# Side-chain swaps in a minibinder against a bacterial HNH endonuclease

The target was an HNH endonuclease from bacteria, possibly a single domain of it.

Target sequence: MTKKVKNDVTAGSFCVPPYHSDGKYNSTLEERIKRTPKENAIRGMWTGNRGESWYIPTNKSIIDILHIFELEGILYKAGIPDFSVCAKVTVSIENMNEIRRENFRKCDIKCAEIWSREKYEGKSRWTPSDVKQWRKENGYTWHERNDMVICDLVPTKINRFFGHLGGVSECKKYRMI

Starting binder, a 67-residue minibinder: EEDDDDDDDDEERRRRRRRRRHRRELYEELRKKFERILKAINNGKNPEQAAKALIPFLKLLLIVFRR

Modelled complex:
């Protein structure tokens, strides 16, 4: 039995806990804040307190990506970035663990089902391998959320630039408990 | 055959609304920050010290509105 099971019953098909839920993370606030970006002219600025406001980057490559989504920065709360605004797909997986390759496989399966149903890019049959190839070709990755259930398919550069502790870190800390 | 089951289109619309709300919240936060700085300048014990916050705030605005 993992601590990932929540009594959050706001949705019918799967439970999506409130973003930035307090007391539900195995990491501490201090640990999460420490991983967030620092303020400097090369990297960017916070609109308010570090880890509790928008981080506005100054890196042109990152700015250009955010502008595709009509965004100027990423909101952090409790040291956790909200990447859902950059997500192409959001899925839930069972038994998220510390092994990214296994989590990514589960995510690719769910994404393939969604894209096959949508006929994404005009293609009616997606396999998990097709999703993995698409991610590689388009510069996307799976971001495991801190709830250890939800994953967002987001630009790799965004996931890497906006420093954070994510779901894999939470899984590692859970295992050590 | 027409498929009205547009779950993914609805999800994309929710993401667009979330992005728009995010932008509005950012602009509102910047406006509130500016108002707090002005209030501190006009009504504070040390208006010169409060005014020093304008430089980093203006740099932030230049980054946000760089288009």
């Amino acid at each position: 039995m993992t601590k990932k099971v929540k009594n959050d019953v706001t949705a019918g098909s799967f439970c999506v806990p409130p973003y930035h839920s307090d007391g539900k993370y195995n990491s501490t606030l201090e640990e999460r804040i420490k991983r967030t970006p620092k303020e400097n002219a090369i990297r960017g600025m916070w609109t308010g307190n570090r880890g509790e406001s928008w981080y506005i980057p100054t890196n042109k490559s990152i700015i250009d990506i955010l502008h595709i989504f009509e965004l100027e920065g990423i909101l952090y709360k409790a040291g956790i970035p909200d990447f859902s605004v950059c997500a192409k797909v959001t899925v839930s997986i069972e038994n998220m663990n510390e092994i990214r390759r296994e989590n990514f496989r589960k995510c690719d399966i769910k994404c393939a089902e969604i894209w096959s149903r949508e006929k994404y890019e005009g293609k009616s049959r997606w396999t998990p391998s097709d999703v993995k190839q698409w991610r590689k070709e388009n510069g996307y990755t799976w971001h495991e959320r801190n709830d250890m259930v939800i994953c967002d398919l987001v630009p790799t550069k965004i996931n890497r630039f906006f420093g954070h502790l994510g779901g894999v870190s939470e899984c590692k800390k859970y295992r050590m408990i | 055959e027409e498929d009205d089951d547009d779950d993914d289109d609805d999800e994309e619309r929710r993401r667009r609304r979330r992005r728009r709300r995010h932008r509005r919240e950012l602009y509102e936060e910047l406006r509130k920050k500016f108002e707090r700085i002005l209030k501190a300048i006009n009504n504070g014990k040390n208006p010169e010290q409060a005014a020093k916050a304008l430089i980093p705030f203006l740099k932030l605005l230049l980054i946000v509105f760089r288009r």

The site included an exposed hydrophobic stretch of the target (Met45, Trp54, Ile56), a neighboring patch (Phe69, Leu71, Leu75, Val85) and acidic residues (Glu70, Glu72, Asp82). The binder met it with two helices. All structures were computer-generated, and the effects on binding were predicted from them, not measured. Each trial modified the running best, initially the starting binder.

## Trial 1: leucine 26 to glutamate, lysine 59 to arginine

Binder Leu26 rested against target Trp54, Ile56 and Glu72, while Lys59 grazed Met45. The predicted call on this pair: far worse. No reliable binding pose emerged. A carboxylate between hydrophobic groups and target Glu72 was plausibly unfavorable, although neither swap was tested alone.

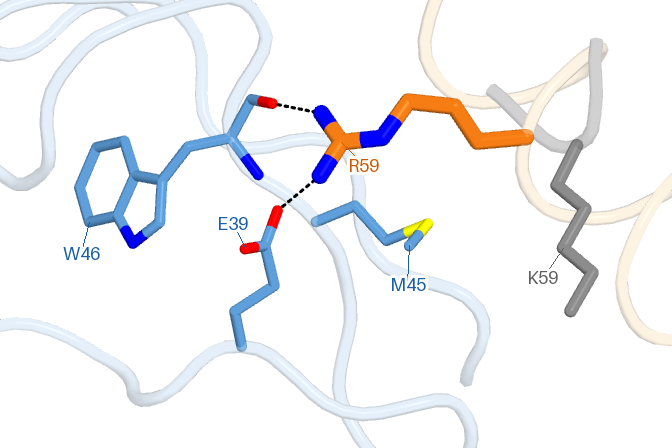
Lysine 59 to arginine with target Glu39, Met45 and Trp46; close-ups show old side chains in gray, new ones in orange and target residues in blue. Here and below, any dashes link polar atoms that lie close in one sampled model; the text goes by what most predictions agree on, which may be fewer bonds.

## Trial 2: leucine 26 to tyrosine, leucine 30 to methionine

Binder Leu26 lay on target Trp54, Ile56 and Glu72, and Leu30 on Thr47. In a word, the predicted result was worse, and by a wide margin. The binder could not be placed with confidence. Tyrosine may have been too bulky for a spot that suited leucine, but methionine could also have contributed.

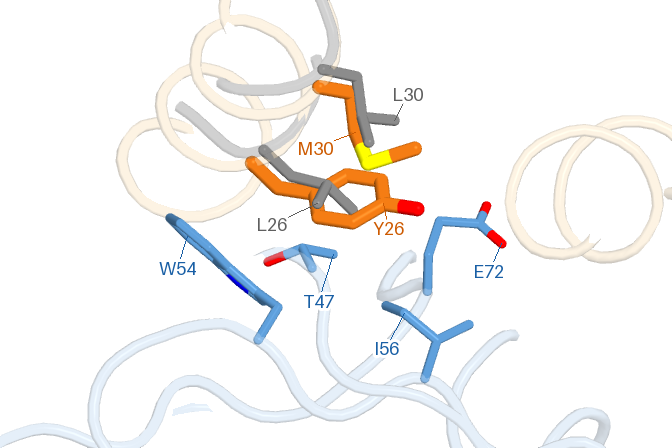
Leucine 26 to tyrosine and leucine 30 to methionine, with target Thr47, Trp54, Ile56 and Glu72.

## Trial 3: lysine 33 to leucine, arginine 66 to glycine

Binder Lys33 hydrogen-bonded to the backbone of target Thr47. Arg66, in the binder's tail, bonded to the target's Pro57 backbone, touched its Ile63 and formed a salt bridge with its Glu72. For binding the target, these swaps were predicted to leave the binder inferior to the running best. The pose became uncertain, possibly because neither replacement could supply a side-chain hydrogen bond.

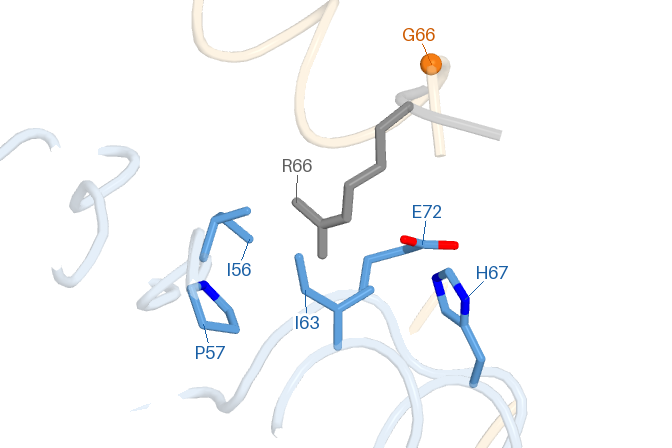
Arginine 66 to glycine, with target Ile56, Pro57, Ile63, His67 and Glu72.

## Trial 4: lysine 33 to arginine

This swap replaced the binder amine that bonded to the target's Thr47 backbone. The computed call: essentially no difference. Arg33 bonded to the backbones of both Trp46 and Thr47, apparently filling the same role as a long, positively charged donor. The swap was not kept.

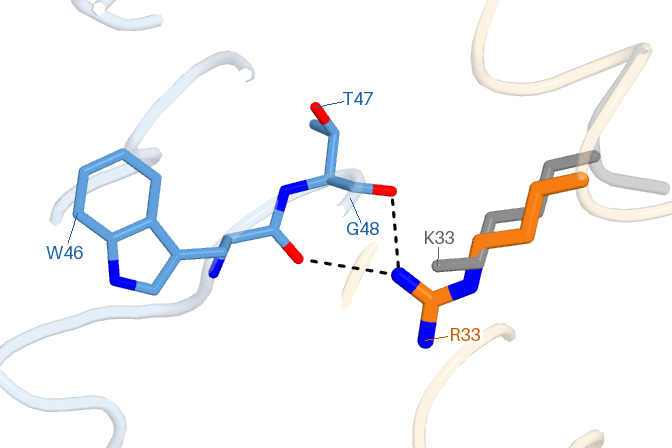
Lysine 33 to arginine, with target Trp46, Thr47 and Gly48.

## Trial 5: arginine 15 to tryptophan, arginine 67 to phenylalanine

Binder Arg15 hydrogen-bonded to target Thr90 and the Ala87 backbone, whereas Arg67 only brushed target His67. The one-word summary of the prediction was worse. Trp15 made glancing contact with Ser84 and Ala87, Phe67 found no stable partner, and some packing elsewhere disappeared. Losing Arg15's hydrogen bonds was a likely, though not isolated, cause.

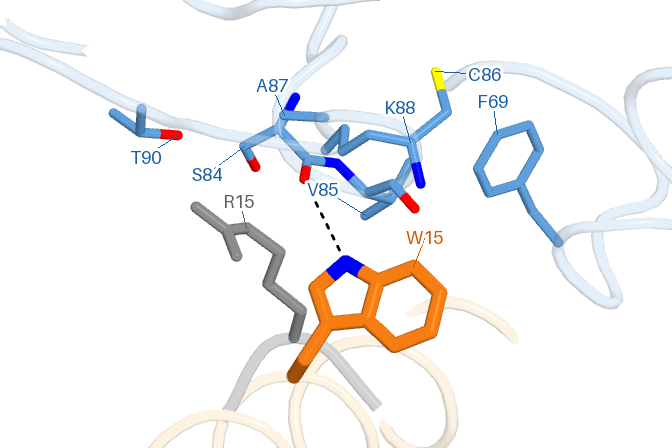
Arginine 15 to tryptophan, with target Phe69, Ser84, Val85, Ala87 and Thr90 among the residues drawn.

## Trial 6: glutamate 11 to glutamine, leucine 38 to methionine

Neither binder residue had a persistent target contact. In modelled binding, the pair made the binder superior to the running best, and both swaps were carried forward. Gln11 hydrogen-bonded to the target's Thr90 backbone, binder His22 gained packing against Asp82, and Met38 made no lasting contact. An amide can donate a hydrogen bond where a carboxylate cannot, which may have helped, but the two swaps were not separated.

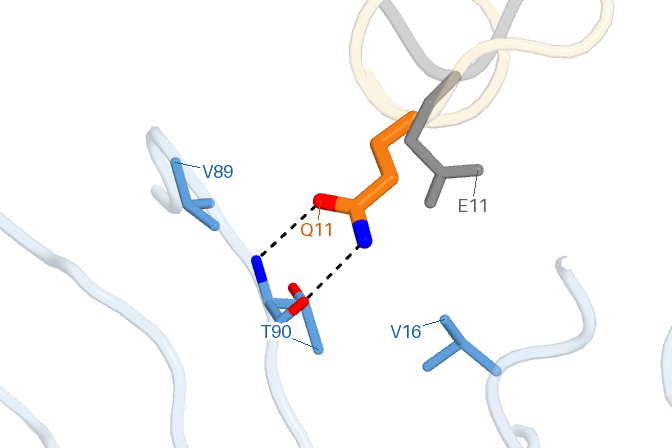
Glutamate 11 to glutamine, with target Val16, Val89 and Thr90.

## Trial 7: leucine 30 to methionine, lysine 33 to phenylalanine

Both binder residues met target Thr47, Leu30 by packing and Lys33 through a backbone hydrogen bond. The predicted call: much worse. No dependable pose was found. Phenylalanine could not replace the lysine's bond, although methionine 30, also present in trial 2, remained a possible cause.

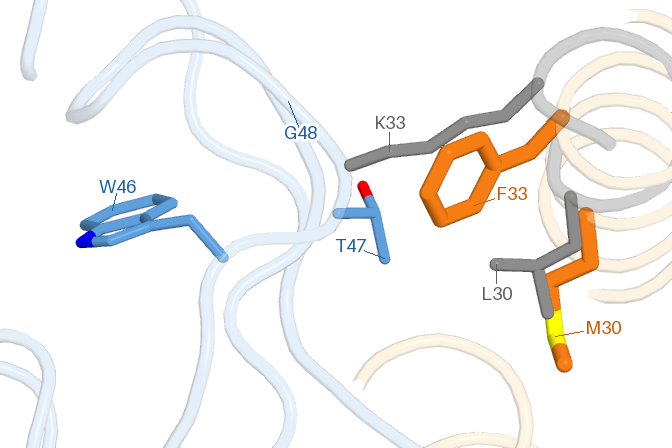
Lysine 33 to phenylalanine and leucine 30 to methionine, with target Trp46, Thr47 and Gly48.

## Trial 8: leucine 60 to isoleucine

Leu60, on the binder's second helix, sat against target Met45, Thr47 and Ile56. Put in a word, the computed effect was neutral. Ile60 retained only Met45, and binder Arg66 lost its packing on target Ile63. Either branched hydrophobic side chain seemed adequate here, and leucine stayed.

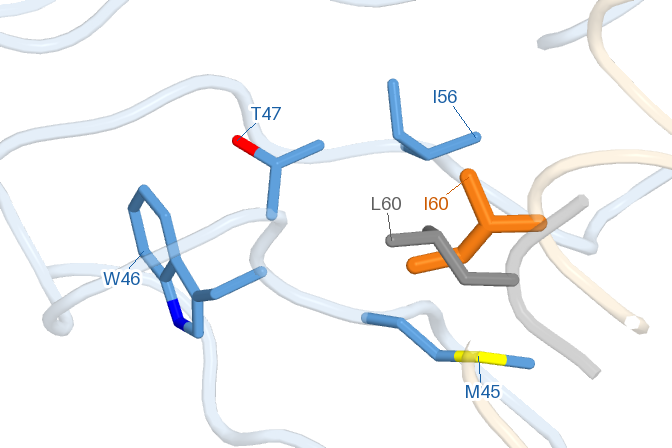
Leucine 60 to isoleucine, with target Met45, Trp46, Thr47 and Ile56.

## Trial 9: glutamate 25 to phenylalanine

Binder Glu25 lay against target Trp54. As a partner for the target, the variant was predicted to be inferior to the running best. Phe25 touched the same tryptophan, so the contacts did not explain the decline. Offering one aromatic ring to another was evidently not enough.

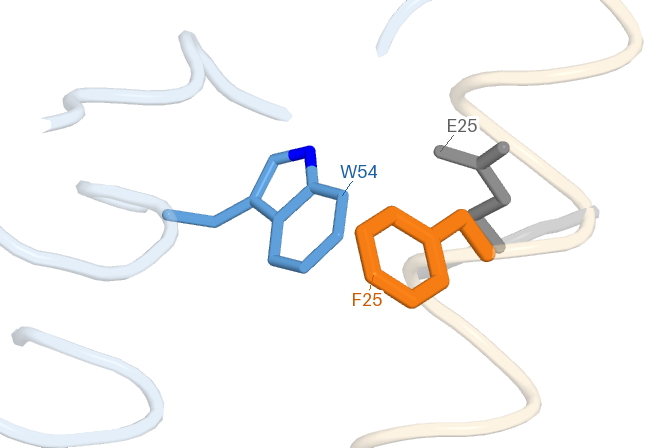
Glutamate 25 to phenylalanine, with target Trp54.

## Trial 10: arginine 15 to tyrosine, lysine 33 to methionine

Binder Arg15 packed against target Ser84 and Ala87 and bonded to Thr90 and the Ala87 backbone; Lys33 bonded to the Thr47 backbone. The modelled call: far worse. The binder had no well-defined pose. Removing charged donors from two distant parts of the interface probably contributed, in unknown shares.

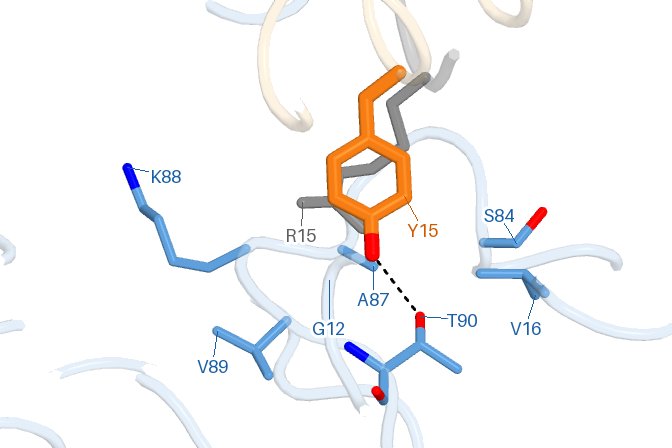
Arginine 15 to tyrosine, with target Ser84, Ala87, Lys88, Val89 and Thr90 among the residues drawn.

## Trial 11: arginine 21 to alanine, glutamate 29 to aspartate

Binder Arg21 had no regular target partner, and Glu29 leaned on target Trp54. Reduced to a word, the prediction was worse. Asp29 still reached Trp54 and Ala21 made no steady contact, but binder Arg18 and Arg66 lost packing on target Val85 and Ile63, respectively. Aspartate's shorter reach or weaker helix preference may have mattered, though the pairing left this unresolved.

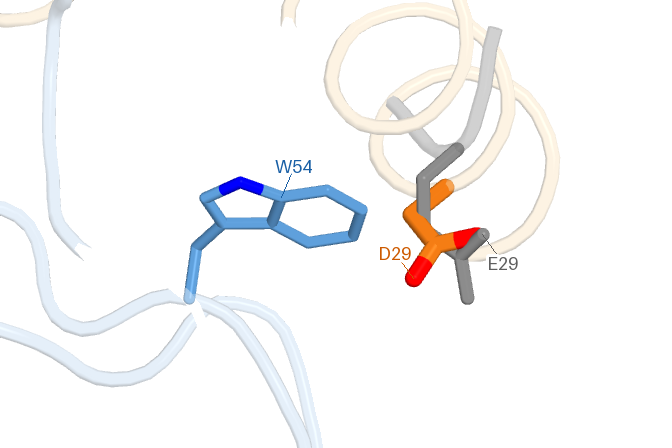
Glutamate 29 to aspartate, with target Trp54.

## Trial 12: lysine 33 to leucine

Binder Lys33, the donor to the target's Thr47 backbone, was changed alone. In expected binding, the swap left the binder far inferior to the running best. Leu33 scarcely reached Thr47, and new packing of binder His22 on Trp54 did not compensate. Since arginine was tolerated and every nonpolar replacement accompanied a decline, this position probably needed a long, positive hydrogen-bond donor.

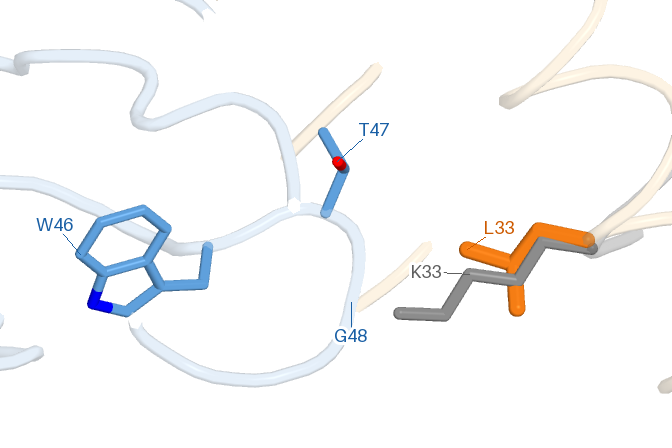
Lysine 33 to leucine, with target Trp46, Thr47 and Gly48.

## Trial 13: histidine 22 to glutamine

Binder His22 packed against target Leu75, Asp82 and Val85 and hydrogen-bonded to Asp82. The predicted call: better, so the swap joined the running best. Gln22 kept the Leu75 packing and the Asp82 bond, while binder Arg23 lost its hydrogen bond and salt bridge to Glu70. A flexible amide may have fitted more comfortably than a ring, but the contacts alone did not account for the gain.

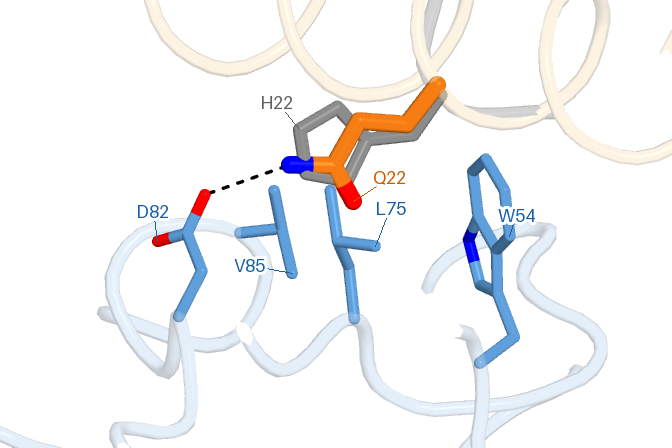
Histidine 22 to glutamine, with target Trp54, Leu75, Asp82 and Val85.

## Trial 14: proline 56 to leucine, leucine 60 to isoleucine

Binder Pro56 only skimmed target Met45, while Leu60 contacted Met45, Thr47 and Ile56. In a word, the computed outcome was better, and both swaps were retained. The pose shifted, with Leu56 nestled against target Glu39, Asn40, Ala41 and Met45, and Ile60 against Met45 and Ile56.

Binder Leu30 gained contact with target Ile56 as binder Ile63 lost it. Lys33 now touched Met45 and moved its backbone bond from Thr47 to Trp46. Isoleucine 60 had been neutral in an earlier background, suggesting that leucine 56 drove the gain by covering more surface, although the swaps may have cooperated.

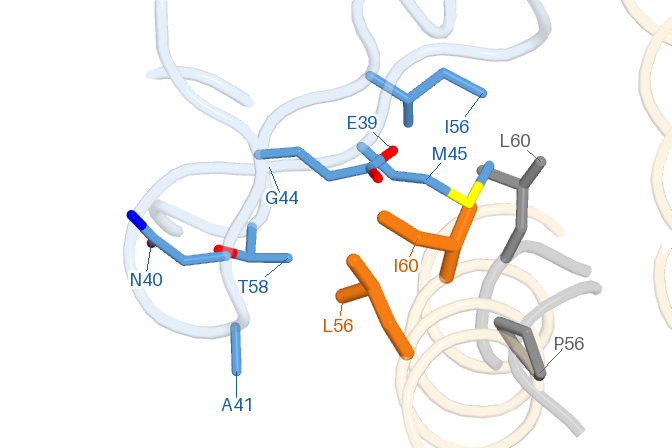
Proline 56 to leucine and leucine 60 to isoleucine, with target Glu39, Asn40, Ala41, Gly44, Met45, Ile56 and Thr58.

## Trial 15: aspartate 10 to proline, isoleucine 55 to alanine

Neither binder residue consistently touched the target. For predicted binding, the pair left the binder on par with the running best. The replacements also stayed out of the interface, which probably explained the tolerance. They were not adopted.

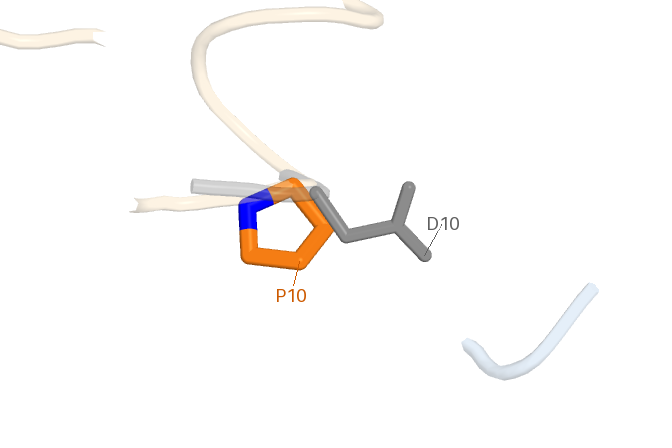
Aspartate 10 to proline, with no target residue near enough to be drawn.

## Trial 16: aspartate 8 to methionine, arginine 23 to tyrosine

By this stage, binder Asp8 made only marginal contact with target Arg117 and Glu118, and Arg23 with Glu70 and Glu72. The computed call: much worse. No credible pose remained. Such faint contacts did not explain the size of the drop, though longer-range attraction between Arg23 and the glutamates may have mattered.

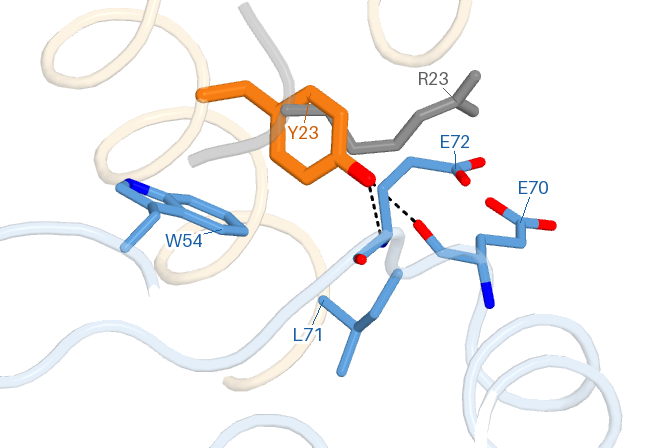
Arginine 23 to tyrosine, with target Trp54, Glu70, Leu71 and Glu72.

## The resulting design

The overall best came from trial 14 and carried Gln11, Gln22, Met38, Leu56 and Ile60. It was predicted to bind far better than the starting binder, with a confidently modelled interface, although Gln11's hydrogen bond did not persist in it.

Final sequence: EEDDDDDDDDQERRRRRRRRRQRRELYEELRKKFERIMKAINNGKNPEQAAKALILFLKILLIVFRR

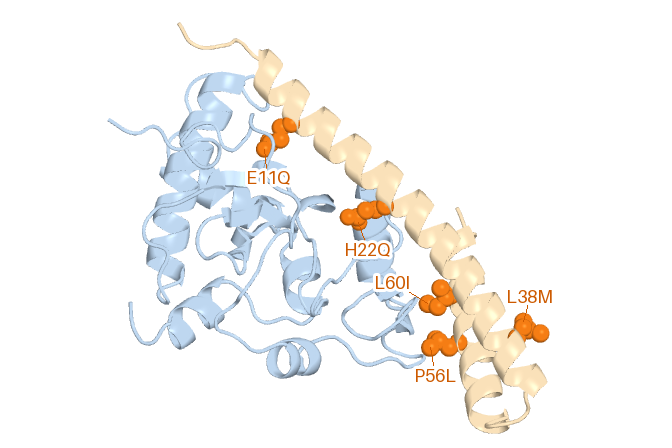
The final complex, with the target in pale blue, the binder in pale orange and side chains that differ from the start as orange spheres.

## What the predictions favor

The predictions favored branched hydrophobic side chains over the target's Met45, Trp54 and Ile56, supplied by binder Leu26, Leu30, Leu56 and Ile60. Around these, they favored long hydrogen-bond donors: lysine or arginine at 33 for the target backbone at Trp46 and Thr47, glutamine at 22 for Asp82, and arginine at 15 for Thr90 and the nearby backbone. Binder Arg19 also lay across target Phe69, Leu71 and Val85, but was never varied.

The clearest swaps to avoid were lysine 33 to leucine and glutamate 25 to phenylalanine, each predicted to be harmful alone. Paired swaps argued more tentatively against aromatics at binder positions 15, 23 and 26, an acid at 26, methionine at 30 and a shortened side chain at 29.